A lone proline, in a loop between a helix and a strand, marked the binding site on the target, an ACT domain-containing protein from Alphaproteobacteria.

Target sequence: MAAVLISISCPDRPGLIAAITGRLFDLGVNLGDSSFAMLGAGAEFSSVCEVPDSLALDDLQTELAALPELAQARIDARPFELDSAHGALGRITHRVIVSGGDRPGLVARLSEVFGQFNANIVRMDAQRVPEQNLYVTRFSVCLPERAQACLATITNTAGELHLTCHIEEI

Starting nanobody (VHH) sequence: QLQLVESGGGLVQAGGSMRLSCAASGSIDLKGAGWHRQAPGKQRELVAAISKRRAYYDDSVKGRFTISRDNTKNTVYLQMNSLKVEDTAVYYCARYTLEGGLVQTYWGQGTQVTVSS

The predicted pose of the binder on its target:
Amino acid sequence: MAAVLISISCPDRPGLIAAITGRLFDLGVNLGDSSFAMLGAGAEFSSVCEVPDSLALDDLQTELAALPELAQARIDARPFELDSAHGALGRITHRVIVSGGDRPGLVARLSEVFGQFNANIVRMDAQRVPEQNLYVTRFSVCLPERAQACLATITNTAGELHLTCHIEEI
Amino acid sequence: QLQLVESGGGLVQAGGSMRLSCAASGSIDLKGAGWHRQAPGKQRELVAAISKRRAYYDDSVKGRFTISRDNTKNTVYLQMNSLKVEDTAVYYCARYTLEGGLVQTYWGQGTQVTVSS
């Protein structure tokens, strides 16, 4: 088994994850850390995987390219040169959801607060909710110390911007 | 440059069989290849695809159609059995490649398959 980073971008369509992950499973590929998101009319899939040594990466890419769901996709597969395991900073302790009107630089401002408190942002996404005229930003973070002070600062920052903030302890 | 040459189409009675062939030019192989079809007034749809380890079939043709490859002839085949009138279409051979990571599809000229009742 060898560590590989797989990255796929394509137009979004139903069944995309099932097609990708089903083919990878049949090839003997084990998924590690993975993400998927619809971004505009497109979709992005990334995964750090364990690939059988018997499977060459150009053959892996060809097997994926033959999937009908991946027509017009961009597919990249390359050796993952970092440790596949993450340390203590990979433990999610809190989720923070900020929603309301779109504010330029919101993600940067919130990320700076997390940085001031030595929090690690493990996952982040932001999406438009057009039916409700909302922009929703979600952070999954590792807050090992001073969590209450960090979260209070986040809440105050959101409040100054007239945004709603929801915090969930894991 | 990749050239795909289809052959084997024509007229067949419902319930009959037909084999389509697709030969690739030169030393280019058909590692990722497939067959699509386009019936009059409809969009082109994928019928079957073959990769190194797997074959995919549209639900409408499973159990009736078989895709296969002969690497010594650099040729992909579509064996079509138990043909139905709704299988009537122009059938196109396709090769799927990656160019700078981007999946590209190359097409043959198409061959007409007509299934009469």
């Amino acid at each position: 088994m060898a560590a590989v980073l797989i990255s796929i971008s394509c137009p979004d369509r139903p069944g995309l994850i099932a097609a990708i992950t089903g083919r990878l499973f049949d090839l003997g590929v084990n998924l590690g850390d993975s993400s998927f998101a619809m971004l505009g009319a497109g979709a992005e899939f990334s995964s750090v995987c364990e690939v059988p040594d018997s499977l060459a990466l150009d053959d892996l890419q060809t097997e994926l390219a033959a999937l009908p769901e991946l027509a017009q996709a961009r597919i990249d597969a390359r050796p993952f040169e970092l440790d596949s395991a993450h340390g203590a900073l990979g433990r999610i302790t809190h989720r923070v959801i900020v929603s309301g009107g779109d504010r330029p630089g919101l993600v940067a401002r919130l990320s700076e607060v997390f940085g001031q408190f030595n929090a690690n942002i493990v996952r982040m996404d932001a999406q438009r909710v057009p039916e409700q005229n909302l922009y929703v930003t979600r952070f999954s973070v590792c807050l090992p110390e001073r969590a209450q002070a960090c979260l209070a600062t986040i809440t105050n920052t959101a409040g100054e911007l007239h945004l709603t903030c929801h915090i969930e302890e894991i | 440059q990749l050239q795909l040459v289809e052959s084997g189409g024509g007229l067949v009675q419902a319930g009959g069989s037909m084999r389509l062939s697709c030969a690739a030019s030169g030393s280019i192989d058909l590692k990722g290849a497939g067959w699509h079809r386009q019936a009059p007034g409809k969009q082109r749809e994928l019928v079957a695809a073959i990769s190194k380890r797997r074959a995919y079939y549209d639900d409408s043709v499973k159990g009736r159609f078989t895709i296969s490859r002969d690497n010594t002839k650099n040729t992909v085949y579509l064996q079509m059995n138990s043909l139905k009138v709704e299988d009537t279409a122009v059938y196109y051979c396709a090769r799927y490649t990656l160019e700078g990571g981007l999946v590209q599809t190359y097409w043959g000229q198409g061959t007409q398959v007509t299934v009469s009742s």

All structures were modelled, and every effect on binding was a computational judgement rather than a measurement. Numbering is sequential along each chain, and all substitutions were in the binder.

Initially, framework Leu46 rested on that proline, target Pro68. CDR2 met target Asp59 and Glu63 on the helix, while CDR3 paired with the strand from Ala73 to Ile75. This design was the first baseline.

The first mutant combined p.Tyr56Asn, at a CDR2 position without steady contacts, with p.Leu98Tyr, where the CDR3 leucine lay against target Gln61 and Ile75. Against the baseline, it was predicted to be worse. No reliable pose emerged, and neither substitution could be blamed alone.

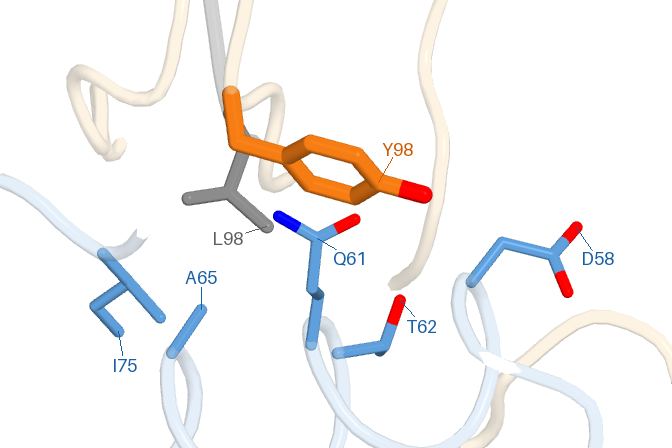
Substitution p.Leu98Tyr, with the old side chain gray, the new one orange, and target residues, including Gln61 and Ile75, blue. The close-ups each come from a single predicted structure, whose polar contacts are dashed; the text follows the consensus of the predictions, so the two can differ.

Next, p.Ser51His replaced a CDR2 serine hydrogen-bonded to target Glu63, and p.Val103Met a CDR3 valine touching target Ala65, Ala73 and Ile75. Bearing both, the binder was predicted to bind far less strongly. Its placement was uncertain, leaving the cause unresolved.

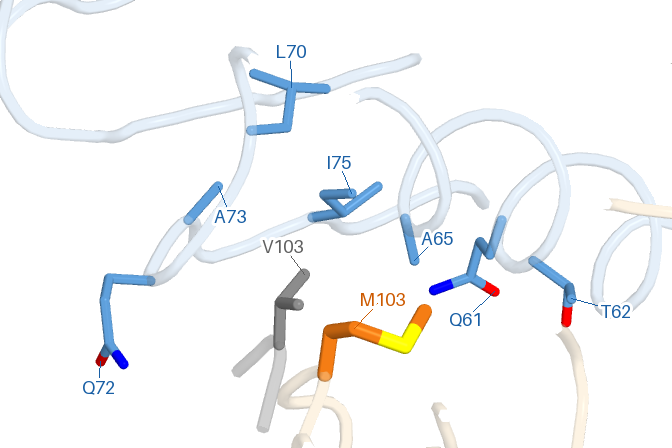
Substitution p.Val103Met, overlaid on the earlier pose, with target Ala65, Ala73 and Ile75.

Alone, p.Val103Tyr changed the same valine, which also shared a backbone hydrogen bond with target Ala73. It seemed to diminish predicted affinity greatly. No dependable contacts were obtained; tyrosine may have fitted this nonpolar patch poorly.

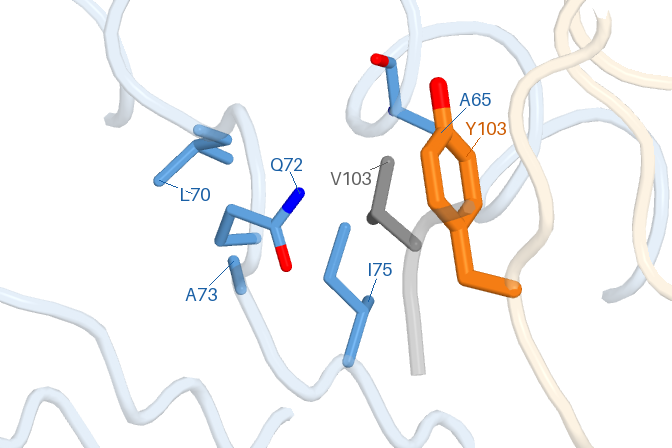
Substitution p.Val103Tyr, overlaid on the earlier pose, with target Ala65, Ala73 and Ile75.

Substitution p.Ser51Tyr removed the hydroxyl partner of target Glu63. The prediction was far worse than the baseline's, with no settled pose. Both replacements tried here were bulky rings, suggesting limited room beside the helix.

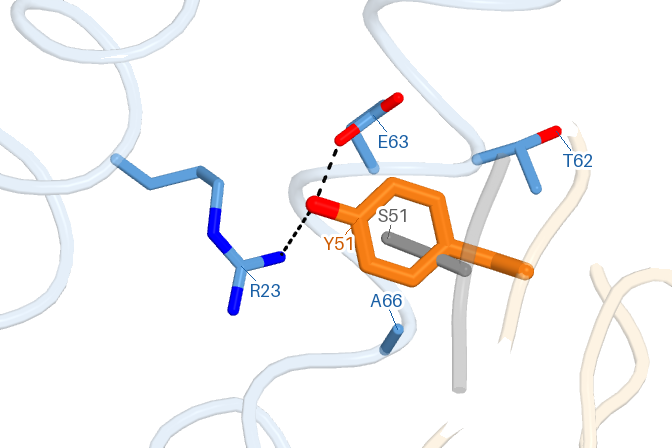
Substitution p.Ser51Tyr beside target Thr62, Glu63 and Ala66.

In CDR3, p.Gly100Glu and p.Gly101Pro replaced glycines whose backbones bonded to target Arg74 and Ile75, respectively. With these, the binder was expected to bind much more weakly. It could not be placed reliably. Proline lacks an amide hydrogen and both substitutions restrict the backbone, which may have disrupted strand pairing.

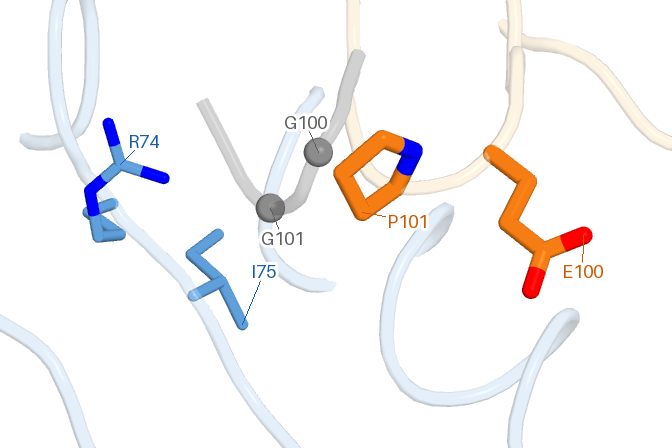
Substitutions p.Gly100Glu and p.Gly101Pro, overlaid on the earlier pose, with target Arg74 and Ile75.

The pair p.Leu98His and p.Val103Gln altered two side chains that touched target Ile75. It appeared to reduce computed affinity sharply. No clear pose resulted; added polarity at a hydrophobic contact was a plausible cause.

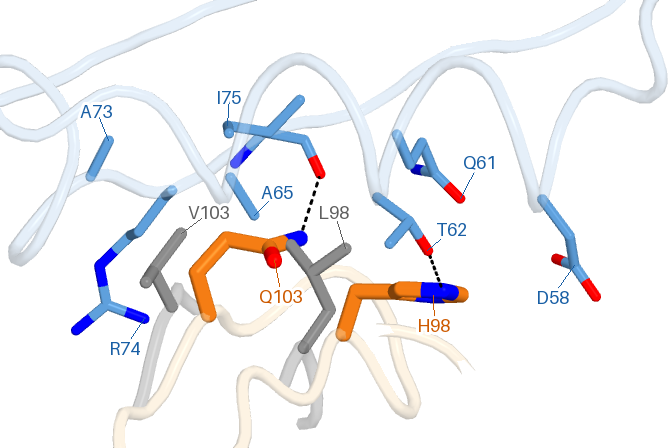
Substitutions p.Leu98His and p.Val103Gln near target Gln61, Ala65 and Ile75.

Substitution p.Tyr56Arg revisited the tyrosine that lacked a steady partner. This mutant was predicted to be better and became the baseline. Arg56 formed a salt bridge with target Glu69, while binder Lys31 and Ala49 gained contacts with target Thr62 and Pro68, respectively. Charge pairing with the loop probably helped.

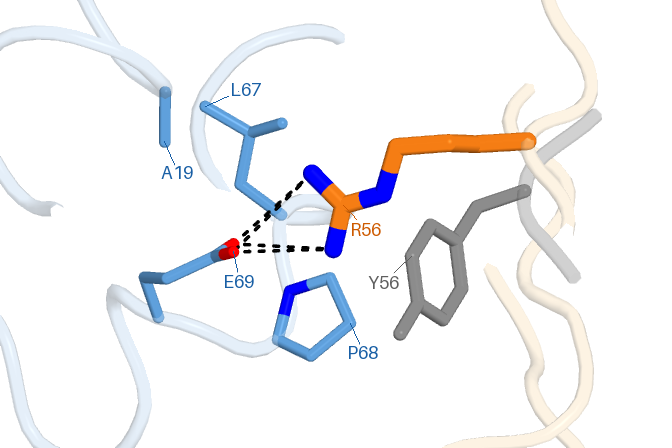
Substitution p.Tyr56Arg beside target Pro68 and Glu69.

On this background, p.Val103Trp replaced the valine lying against target Ala65, Ala73 and Ile75. Bearing it, the binder was predicted to bind more strongly, and it was carried forward. Trp103 kept the backbone bond to target Ala73, covered Gln61, Thr62, Ala65 and Ile75, and hydrogen-bonded to the Ile75 backbone. The pose shifted: binder Ser51 gained target Asp59 and Thr62, while binder Lys31, Leu46 and Ala49 lost their packing. The indole's broad face and added bond probably outweighed those losses, so bulk alone seemed not to explain the earlier results here.

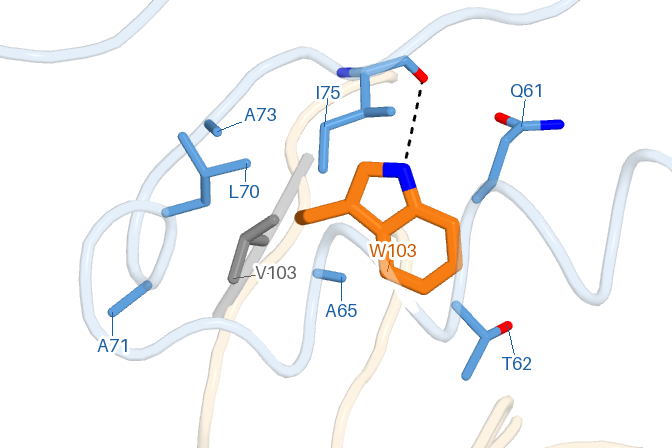
Substitution p.Val103Trp among target Gln61, Thr62, Ala65 and Ile75.

In CDR2, p.Arg54Tyr removed an arginine that touched target Leu55 and Asp59 and formed a salt bridge with Glu63. It seemed to lower modelled affinity greatly. Tyr54 still touched target Asp59 and bonded to the backbone of target Ser54, but binder Arg56 lost contact with target Arg23. The missing salt bridge was probably costly in this pose.

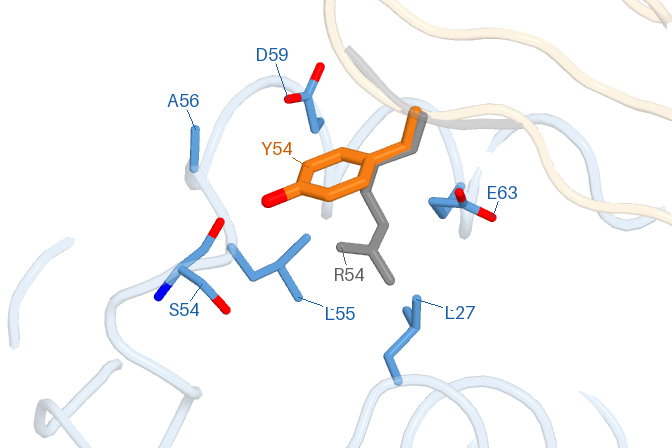
Substitution p.Arg54Tyr near target Ser54, Asp59 and Glu63.

Substitution p.Trp103Leu shrank the side chain spanning the target's helix and strand. The computed result fell far below the baseline, without a trustworthy pose. Leucine presumably could not supply the reach and hydrogen bond supporting the shifted arrangement.

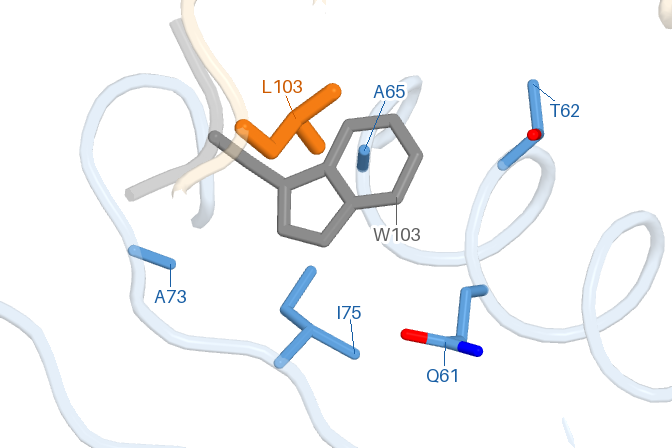
Substitution p.Trp103Leu, overlaid on the earlier pose, with target Gln61, Thr62 and Ile75.

Substitution p.Arg53Ile replaced a CDR2 arginine salt-bridged to target Asp58 and Asp59. Carrying it, the binder was predicted to bind far more weakly. Its position was unresolved, but isoleucine offered no charge to this acidic pair, a likely reason.

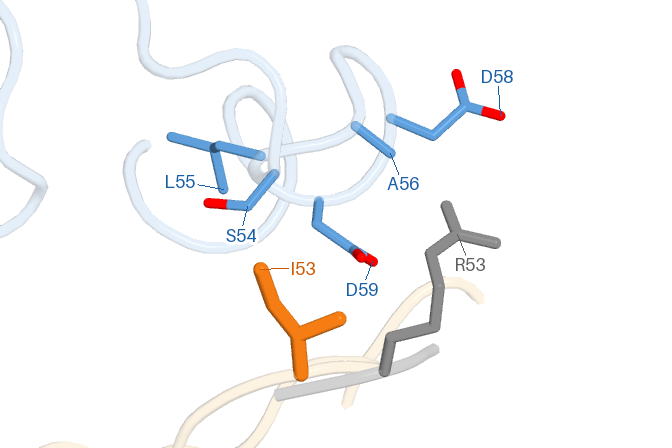
Substitution p.Arg53Ile near target Asp58 and Asp59.

The same arginine, whose backbone also bonded to target Asp59, was then changed by p.Arg53Tyr. This appeared to cut predicted affinity steeply. Tyr53 retained the backbone bond and touched target Ala56 and Asp59, again implicating the lost salt bridges.

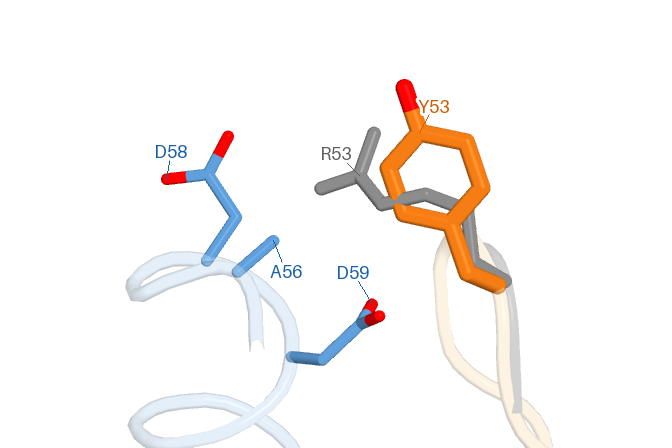
Substitution p.Arg53Tyr with target Ala56, Asp58 and Asp59.

In CDR3, p.Tyr96Asn removed a ring resting on target Ala66. Relative to the baseline, the prediction was worse. The binder adopted a different pose, with Asn96 only grazing target Met1 and Pro52, suggesting that the ring had helped to locate it on the helix.

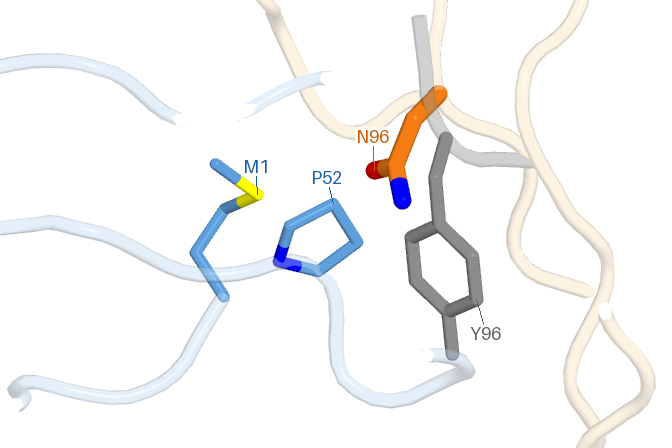
Substitution p.Tyr96Asn, with the old binder overlaid on the new pose, near target Met1 and Pro52.

The next mutant joined p.Lys52Arg, at a residue whose backbone bonded to target Asp59, with p.Arg54Tyr, at the arginine paired with target Glu63. With both, binding was expected to be far weaker. No convincing pose was found, and since p.Arg54Tyr had fared similarly alone, the effect of Arg52 remained unknown.

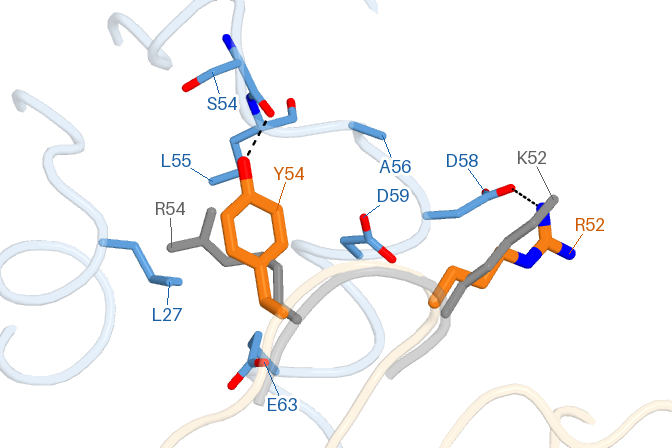
Substitutions p.Lys52Arg and p.Arg54Tyr near target Asp59 and Glu63.

Substitution p.Arg54Tyr was also combined with p.Trp103Ala, removing both the salt bridge to target Glu63 and the indole lying across Gln61, Thr62, Ala65 and Ile75. The pair seemed to enhance predicted affinity and entered the baseline. The pose shifted, and Tyr54 lay against target Arg23, Asp26, Leu27 and Glu63, hydrogen-bonding to the Asp26 backbone. Ala103 touched target Ala73 and made backbone bonds with it and Gln72. Binder Lys31, Leu46 and Ala49 regained their packing, while Ser51 left target Asp59 and Thr62. Because Tyr54 had been unfavorable alongside Trp103, the positions appeared coupled: removing the indole probably allowed a pose in which tyrosine reached a new patch.

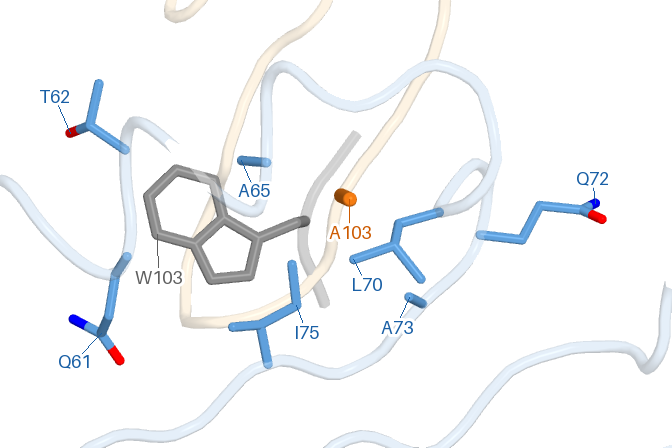
Substitution p.Trp103Ala with target Ala65, Gln72, Ala73 and Ile75.

In CDR2, p.Ile50Leu changed a residue with no consistent target contact. The mutant was computed to be about equivalent to the baseline and was not retained. Leu50 merely brushed target Ala66, consistent with a peripheral role.

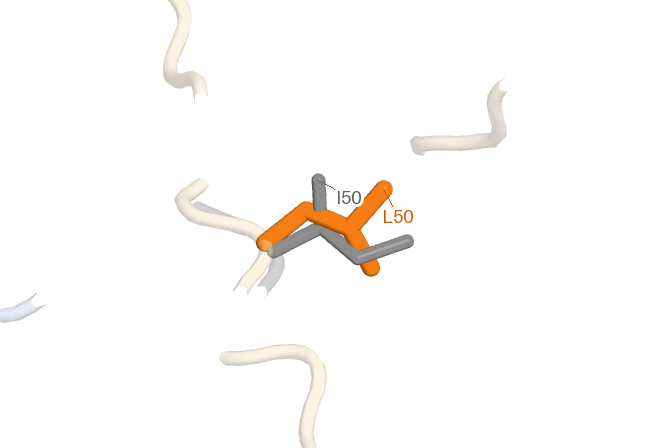
Substitution p.Ile50Leu, with no target residue near enough to be drawn.

Substitution p.Ile50Val, at that same position, accompanied p.Tyr54Arg, which removed the ring touching target Arg23, Asp26, Leu27 and Glu63. Bearing both, the binder was predicted to bind far less strongly. Val50 made no steady contact, and Arg54 returned to target Leu55, Asp59 and Glu63. As the pose shifted, binder Ser51 traded target Glu63 for Asp59, and binder Leu46 and Ala49 left target Pro68. Loss of the tyrosine was the likelier cause, although it was not isolated.

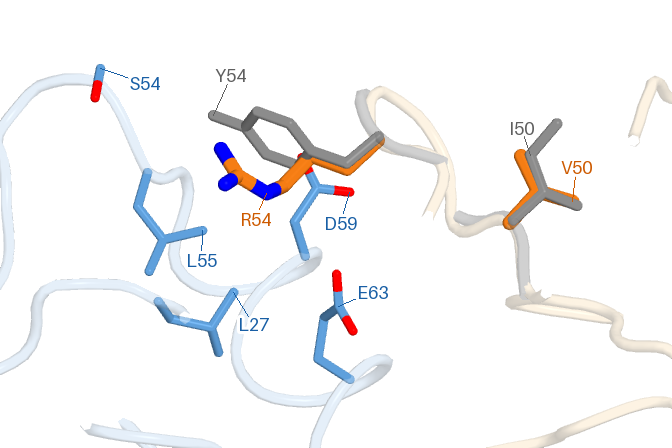
Substitutions p.Ile50Val and p.Tyr54Arg, with the old binder overlaid on the new pose, near target Leu27, Asp59 and Glu63.

The best design overall carried p.Arg54Tyr, p.Tyr56Arg and p.Val103Ala relative to the start. It was predicted to be far better than the starting nanobody, with a confidently modelled interface.

Final sequence: QLQLVESGGGLVQAGGSMRLSCAASGSIDLKGAGWHRQAPGKQRELVAAISKRYARYDDSVKGRFTISRDNTKNTVYLQMNSLKVEDTAVYYCARYTLEGGLAQTYWGQGTQVTVSS

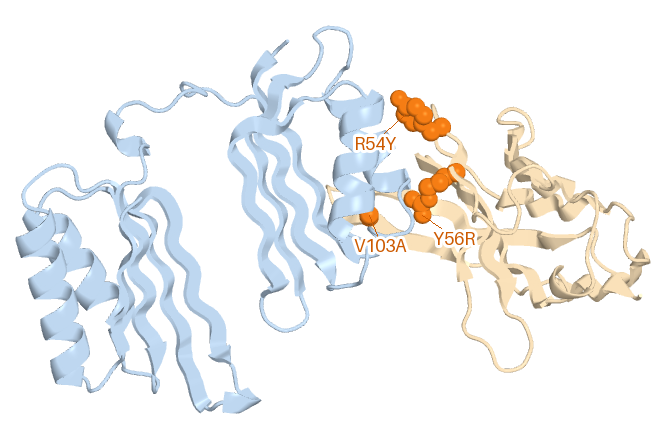
The final complex, with the target pale blue, the binder pale orange, and side chains differing from the start as orange spheres.

Overall, the predictions favored a binder that met the target's acidic residues with positive charge, Lys52 at target Asp59 and Arg56 at target Glu69, and with a small hydrogen-bonding Ser51 at target Glu63. They favored nonpolar packing by binder Leu46, Ala49 and Tyr96 on target Pro68, and by Leu98 on target Ile75, with binder Gly100 and Gly101 bonding along the strand. Positions 54 and 103 were best chosen together: arginine suited tryptophan, but tyrosine with alanine was preferred. The predictions disfavored a large ring at binder position 51, loss of Arg53 or Tyr96, joint replacement of the two glycines, and, in the backgrounds tried, tyrosine or leucine at 103.